Side-chain changes in a minibinder for a bacterial DNA breaking-rejoining protein

The target is a bacterial DNA breaking-rejoining protein, or possibly one domain of it, and the binder is a 91-residue miniprotein. No binder here has been made or tested, and all structures and binding effects are predictions.

Target sequence: MNALPLFTKKFLFLFLLWLPFLSYSQTGIEVKKVEFEEGKSSTVIEGKLKGNQTIDYVLQAKEGQVLEVKFTSSNSANYFNLMAPGEEYVAFYNSSMDENSYTGKLEKSGEQRIRVYLMRSAARRNETADFKIEVSIKP

Starting binder: GTLTFKYYLQKDGKLEALTIVIENPEDDPEQSAPVSISVTGGRPKIVNVDDAEKAEKIIEQIKEELAAAEGLTLEELREKIVEKIKEILKQ

Here is the predicted structure of the unmutated complex.
């Protein structure tokens, strides 16, 4: 057993141990990169949420490319937003107001976001969701 | 429930609208209330509102902005409303 790496990891965690400090500066949004295999323009992402957890799936794309997203979940309160590069609050698609699928031409080059969460009442009840996202980017 | 506001302008013989849709504004007071703001021919701007008190303030702010919309283009009106919503969310 390598005690020194484990000790340093625990010690680093202790430096950040005052999670109230990190919780205050960090709203619980986990960021994950969407990566396509070489030569592929689509991928399938599987994920899980509980409570107030929020996950941003980020991908680089160019204006004019067609984004396609298909979303399925074990929980009907699980939904996603699509956010253009540079947006902190504003989405251009919200599946809870529409469908669990999107197809459309991107209007801005840069980092696109698929933001996944539970509706607040389900989040407050500490519900869980297992979800799958099928993502493609085509010219 | 859904609450919808529409504000119309005629431009070059074409009737255009700013449409605001708010889902679940008076359901569970702790449930998110997405606000969608669109102008004819354009992509919506959507903001999630996660506090019932802020949702009420936002609805009243929308009414005020629509009542004072004279002289603005639909795009200017949308941007003004979006900025006011952001201000309320930061409180």
């Amino acid at each position: 057993m390598n005690a020194l790496p484990l000790f340093t990891k625990k010690f680093l965690f202790l430096f950040l141990l005052w999670l109230p400090f990190l919780s205050y500066s960090q709203t619980g949004i986990e960021v994950k990169k969407v990566e396509f295999e070489e030569g592929k323009s689509s991928t399938v992402i599987e994920g899980k949420l509980k409570g107030n957890q929020t996950i941003d799936y980020v991908l680089q794309a160019k204006e004019g490319q067609v984004l396609e997203v298909k979303f399925t979940s074990s929980n009907s309160a699980n939904y996603f937003n699509l956010m253009a590069p540079g947006e902190e609050y504003v989405a251009f698609y919200n599946s809870s107001m529409d469908e669990n699928s999107y197809t459309g031409k991107l209007e801005k080059s840069g980092e696109q976001r698929i933001r996944v969460y539970l509706m607040r009442s389900a989040a407050r009840r500490n519900e869980t969701a297992d979800f799958k996202i099928e993502v493609s980017i085509k010219p | 429930g859904t609450l919808t506001f529409k504000y119309y302008l005629q431009k070059d013989g074409k009737l255009e609208a700013l449409t605001i849709v708010i889902e679940n504004p008076e359901d569970d007071p702790e449930q998110s209330a997405p606000v969608s703001i669109s102008v004819t021919g354009g992509r919506p701007k959507i903001v999630n509102v996660d506090d019932a008190e802020k949702a009420e303030k936002i609805i009243e702010q929308i009414k005020e902005e629509l009542a004072a919309a004279e002289g603005l283009t639909l795009e200017e009106l949308r941007e003004k409303i979006v900025e006011k919503i952001k201000e309320i969310l930061k409180q």

The target's site includes a strand carrying Ala91, Phe92, Tyr93 and Asn94, flanked by loops bearing Tyr89, Val90 and Met97. Acidic Glu87 and Glu107 also lie in loops, while a helix presents basic Arg120 and Arg124.

The starting binder lays its fourth strand against the target's strand and brings an acidic loop up to the arginines. Each variant is compared with its parent, the best design so far.

Consider binder Ser36 to Phe, Arg43 to Gln and Pro44 to Met. Relative to the parent, predicted affinity is sharply lowered. In the parent, Ser36 rests on target Met97, Arg43 lies against Phe92 and forms a salt bridge with Glu107, and Pro44 grazes Ala91 and Phe92. The variant cannot be placed reliably on the target. Losing the arginine's charge may matter, but the three effects cannot be separated.

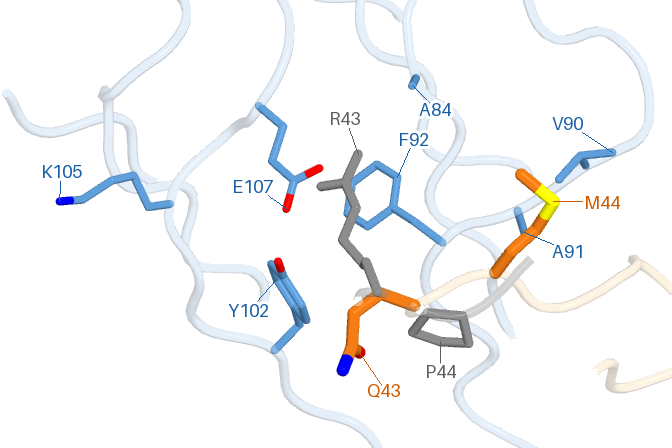
Arg43 to Gln and Pro44 to Met near target Phe92 and Glu107, with old side chains gray, new ones orange and target residues blue. The close-ups each come from a single predicted structure, whose polar contacts are dashed; only those that persist from model to model count as bonds in the text.

Modelled engagement of the target wanes with Glu30 to Ile, Pro34 to Gln and Ile46 to Leu. Ile30 touches target Arg120 but gives up a backbone hydrogen bond to it and the salt bridge to Arg124. Gln34 gains a hydrogen bond to target Asn94. Leu46 keeps the backbone bond to Ala91 but trades contact with Asn94 for Phe92. The lost polar interactions may outweigh the new one.

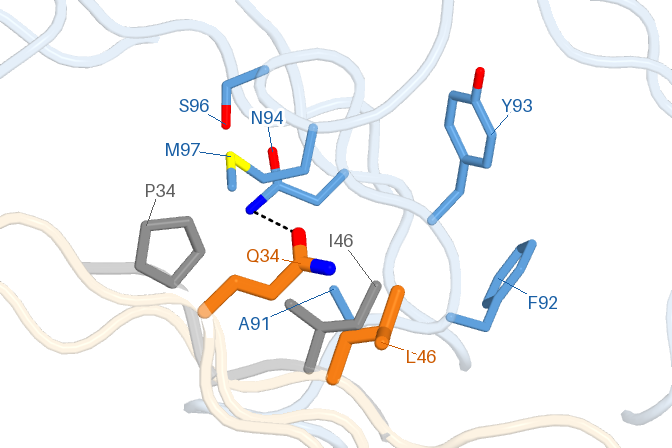
Ile46 to Leu and Pro34 to Gln beside target Ala91, Phe92, Tyr93, Asn94 and Met97.

With Ser38 to Lys, predicted recognition of the target is better, and this variant becomes the parent. Neither side chain makes lasting contact with the target, so the contacts do not explain the gain.

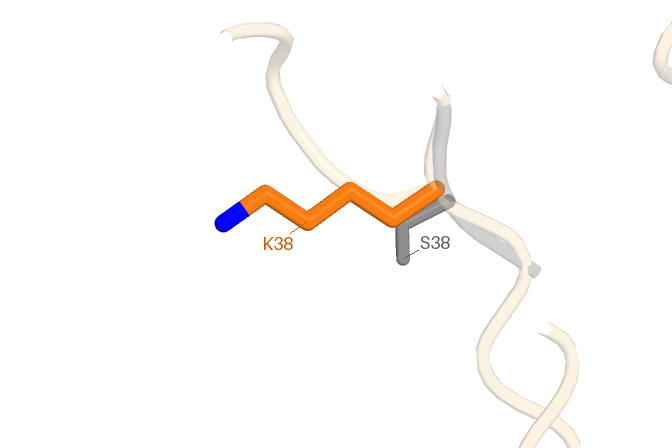
Ser38 to Lys, with no target residue close enough to draw.

Consider Ser36 to Ile, which lowers computed affinity. Both side chains lie against target Met97, and binder Val47 and Leu89 pick up contacts with Val90 and Tyr89. A greasier neighbour might seem to suit methionine, but it brings no benefit here, and the contacts leave the loss unexplained.

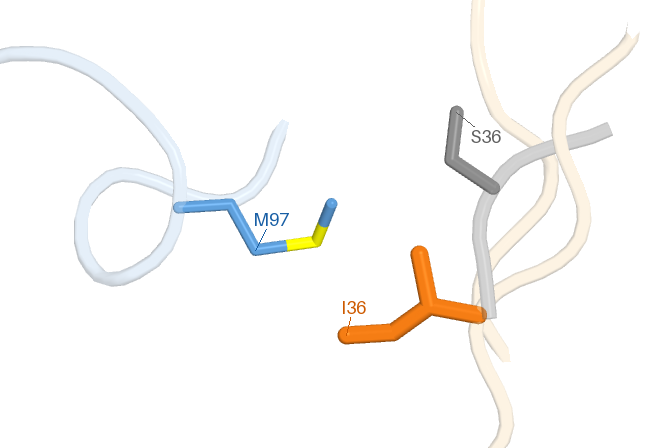
Ser36 to Ile beside target Met97.

Predicted engagement falls steeply with Gln31 to Pro, Ser32 to Asp and Ile46 to Val. In the parent, Gln31 touches target Met119, Ser32 hydrogen-bonds to Tyr79, and Ile46 sits against the target's strand. The variant has no dependable bound arrangement, and with both loop and strand altered, no single change can be blamed.

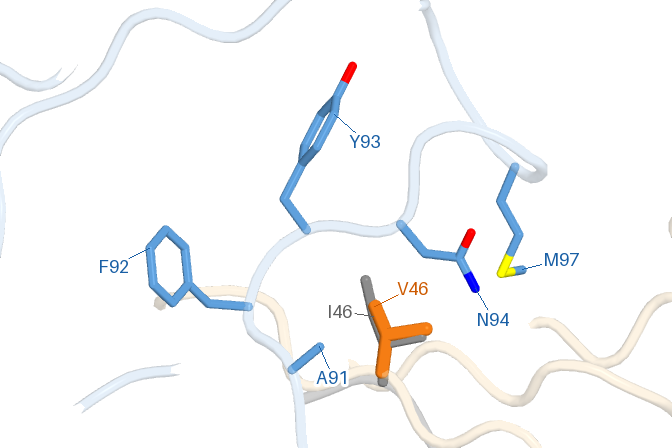
Ile46 to Val beside target Ala91, Tyr93 and Asn94.

With Gln31 to Pro alone, modelled recognition is much poorer. The contact with target Met119 gives way to a glancing one with Arg124. Binder Pro34 leaves Met97 and Asp50 leaves Arg120, although new contacts form along the binder's strands. Proline restricts the backbone and probably reshapes the loop, which could also account for much of the previous variant's loss.

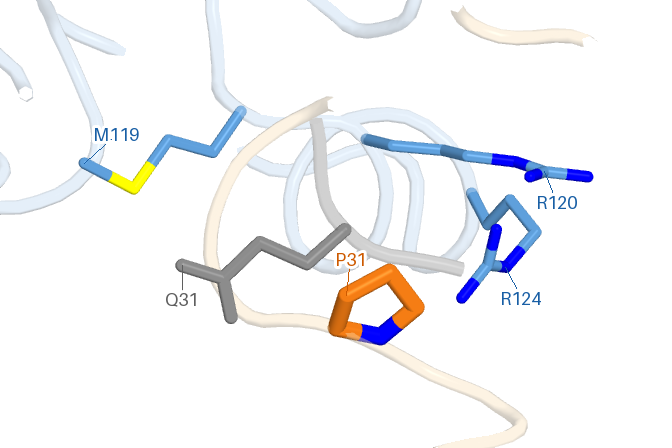
Gln31 to Pro near target Met119, Arg120 and Arg124.

Consider Lys45 to Arg with Ile46 to Val. Predicted affinity is greatly lowered. Arg45 stays against target Val90 and adds a salt bridge to Glu87. Val46 keeps the backbone bond to Ala91 but, being one carbon smaller, no longer reaches Tyr93. That lost packing is the likelier cause, though neither change is isolated.

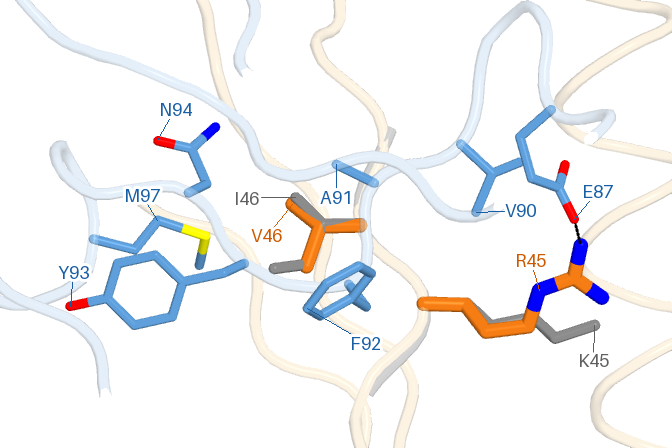
Ile46 to Val and Lys45 to Arg near target Glu87, Val90, Ala91 and Tyr93.

Computed engagement drops markedly with Glu30 to Thr and Arg43 to Trp. Thr30 exchanges a backbone bond to target Ser121 for one to Arg120 and cannot keep the salt bridge to Arg124. Trp43 spreads across Phe92, Lys105, Leu106 and Glu107, but forfeits the Glu107 salt bridge and a hydrogen bond to the Lys105 backbone. Binder Lys90 also leaves Tyr89. Broader packing apparently cannot replace the charge pairing.

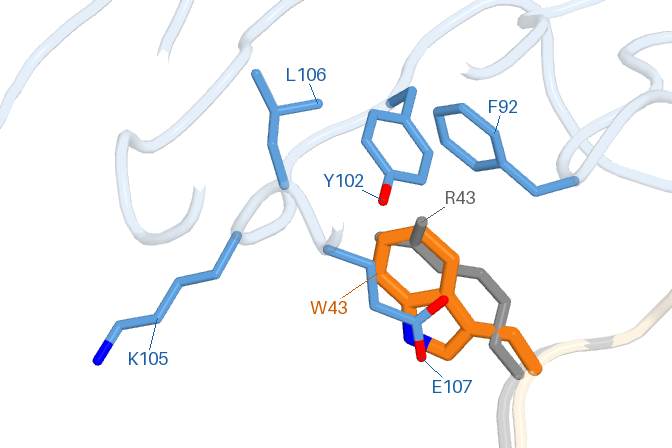
Arg43 to Trp among target Phe92, Lys105, Leu106 and Glu107.

With Arg43 to Met alone, predicted recognition is poorer. Methionine mimics arginine's long stem and still lies against target Phe92 and Glu107. The salt bridge and the bond to the Lys105 backbone disappear, as does the binder's Lys90 contact with Tyr89. This suggests that arginine's charged, hydrogen-bonding tip matters in its own right.

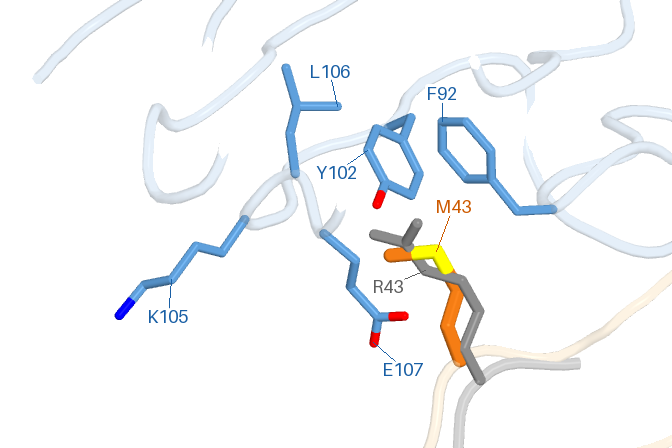
Arg43 to Met beside target Phe92, Lys105 and Glu107.

Consider Ala33 to Asn, Asn48 to Gln and Thr73 to Ser. Modelled affinity is raised, and all three pass into the new parent. Ala33 makes no lasting contact, whereas Asn33 hydrogen-bonds to target Ser96, touches Met119 and makes a backbone bond to Arg120. The longer Gln48 bonds to Tyr79 instead of Asn94 and Tyr117, while position 73 stays off the interface. Binder Asp28 and Ser32 also gain backbone bonds to Arg120, though Pro34 leaves Met97. A better-anchored loop is a plausible explanation, but the credit belongs to the set.

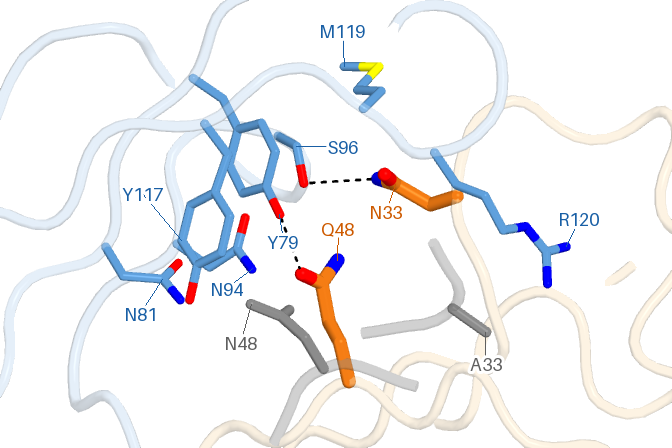
Asn48 to Gln and Ala33 to Asn near target Tyr79, Asn94, Ser96, Met119 and Arg120.

Predicted engagement wanes severely with Asp28 to Glu, Gln48 to Phe and Asp50 to Lys. Glu28 loses the backbone bond to target Arg120. Phe48 rests against Asn81 and Asn94 but cannot hydrogen-bond to Tyr79. Lys50 puts a positive charge where aspartate paired with Arg120 and Arg124, and makes only marginal contact. Binder Asp27 and Ser32 also let go of Arg120, so the hold on this basic patch seems to unravel.

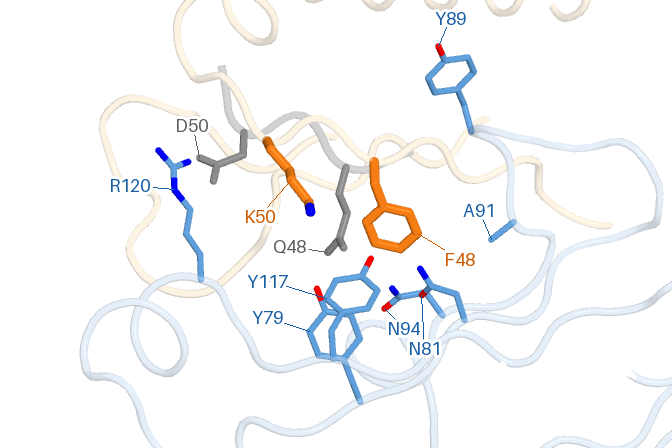
Gln48 to Phe and Asp50 to Lys near target Tyr79, Asn81, Asn94 and Arg120.

With Ser32 to Asp and Lys45 to Arg, computed recognition is better, and the pair is carried forward. Arg45 again reaches target Glu87 while lying against Val90. Asp32 keeps contact with Met119 but loses backbone bonds to Arg120 and Ser121. Binder Gln31 now bonds to Arg120, while Asn33 releases it and Met119. The new salt bridge may help, as may extra negative charge near the arginines. Both changes appeared earlier in losing variants alongside Ile46 to Val, a reminder that a useful change can be masked by its companions.

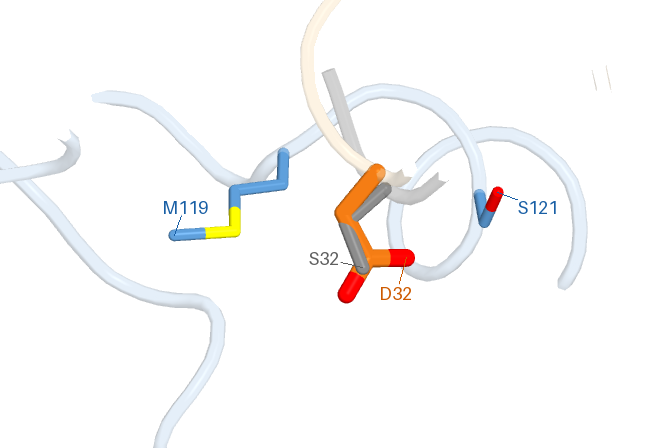
Ser32 to Asp near target Met119 and Ser121.

Consider Gln31 to Glu with Leu89 to Ala. Predicted affinity is far lower. The binder shifts on the target: Glu31 loses the backbone bond to Arg120 and only skims Arg124, while Ala89, on the second helix, no longer reaches target Tyr89. Binder Asp27, Asp28 and Asp32 lose their holds on Arg120 and Met119, and the contacts formed elsewhere evidently do not compensate. Either change could drive the shift.

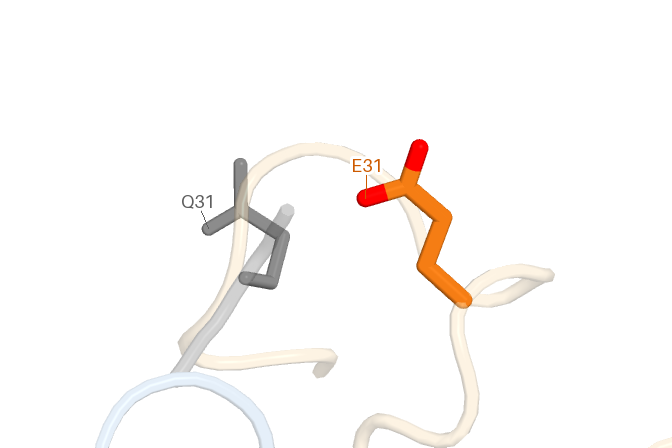
Gln31 to Glu, with the old binder laid onto the new pose and no target residue close enough to draw.

Modelled engagement persists essentially unchanged with Leu89 to Val, and the parent is kept. Valine still leans on target Tyr89, so a somewhat smaller hydrophobic side chain seems sufficient against this ring.

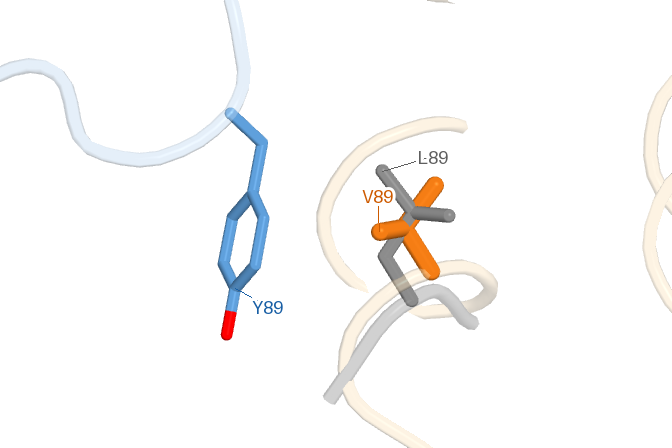
Leu89 to Val beside target Tyr89.

With Asp27 to Lys and Pro44 to Gly, predicted recognition is much poorer. The parent's Asp27 forms a salt bridge with target Arg120, and Pro44 lightly contacts Ala91 and Phe92. No trustworthy complex emerges for the variant. Lysine may repel the arginine, and glycine may loosen the loop leading into the fourth strand, but their shares are unknown.

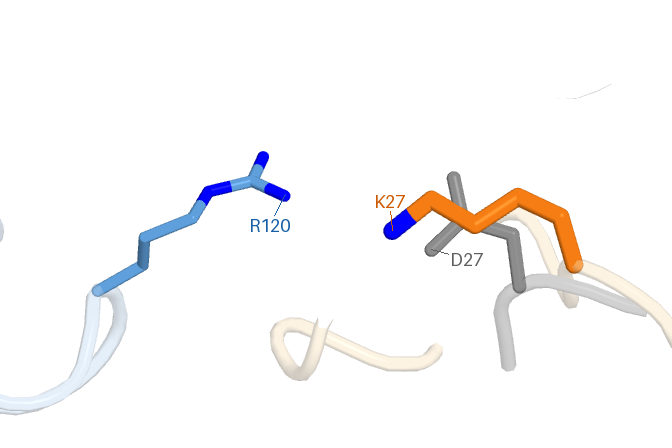
Asp27 to Lys beside target Arg120.

Consider Asn33 to Ser, which lowers computed affinity. The shorter serine loses the hydrogen bond to target Ser96 and merely brushes that residue and Arg120. Binder Asp32 gains a bond to Ser121 and Lys38 meets Met97, but these apparently fall short of replacing it. Asparagine's reach seems to suit this position.

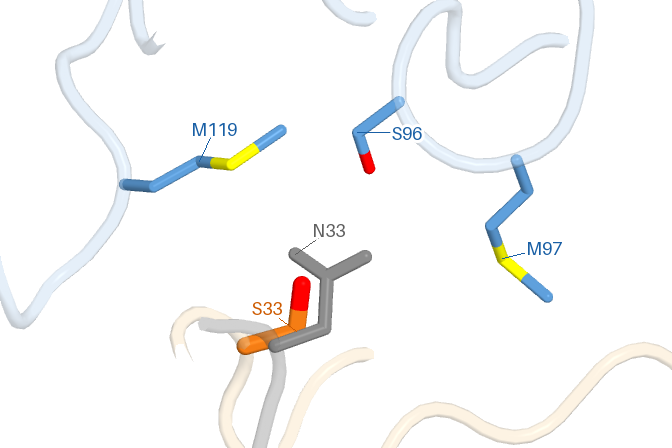
Asn33 to Ser near target Ser96, Met97 and Met119.

The best design overall carries Ser32 to Asp, Ala33 to Asn, Ser38 to Lys, Lys45 to Arg, Asn48 to Gln and Thr73 to Ser. It is predicted to bind far better than the starting binder, with a confidently modelled interface.

Final binder: GTLTFKYYLQKDGKLEALTIVIENPEDDPEQDNPVSIKVTGGRPRIVQVDDAEKAEKIIEQIKEELAAAEGLSLEELREKIVEKIKEILKQ

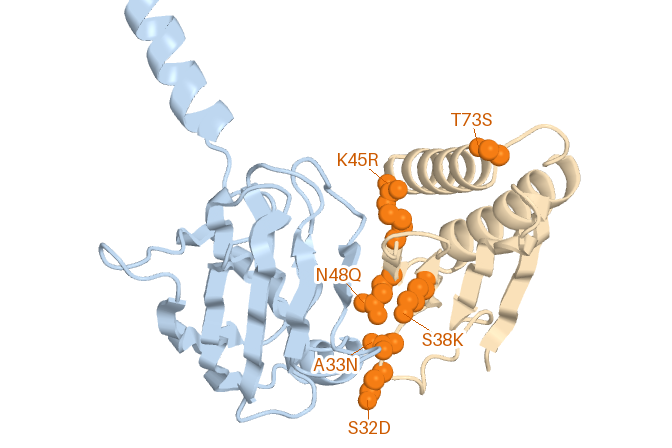
The whole final complex, with the target pale blue, the binder pale orange and side chains that differ from the start as orange spheres.

The predictions favor a binder whose strand hydrogen-bonds to the backbone of target Ala91, with Ile46 filling the space against Tyr93 and Asn94. Beside it they favor Arg43 for target Phe92, Lys105 and Glu107 and, less certainly, Arg45 for Glu87 and Val90. Polar amides suit binder position 33, facing Ser96, and probably 48, facing Tyr79 and Asn94. Target Arg120 is best met by binder Asp27 and Asp50, with backbone bonds from Asp28 and Gln31. Against target Tyr89, either leucine or valine serves at binder position 89, and Lys38 is favored for reasons the contacts do not reveal.

The predictions argue most directly against proline at binder position 31, serine at 33, isoleucine at 36 and an uncharged residue at 43. Variants with several changes also caution against replacing Glu30, Pro44 or Ile46, and against placing lysines opposite the target's arginines.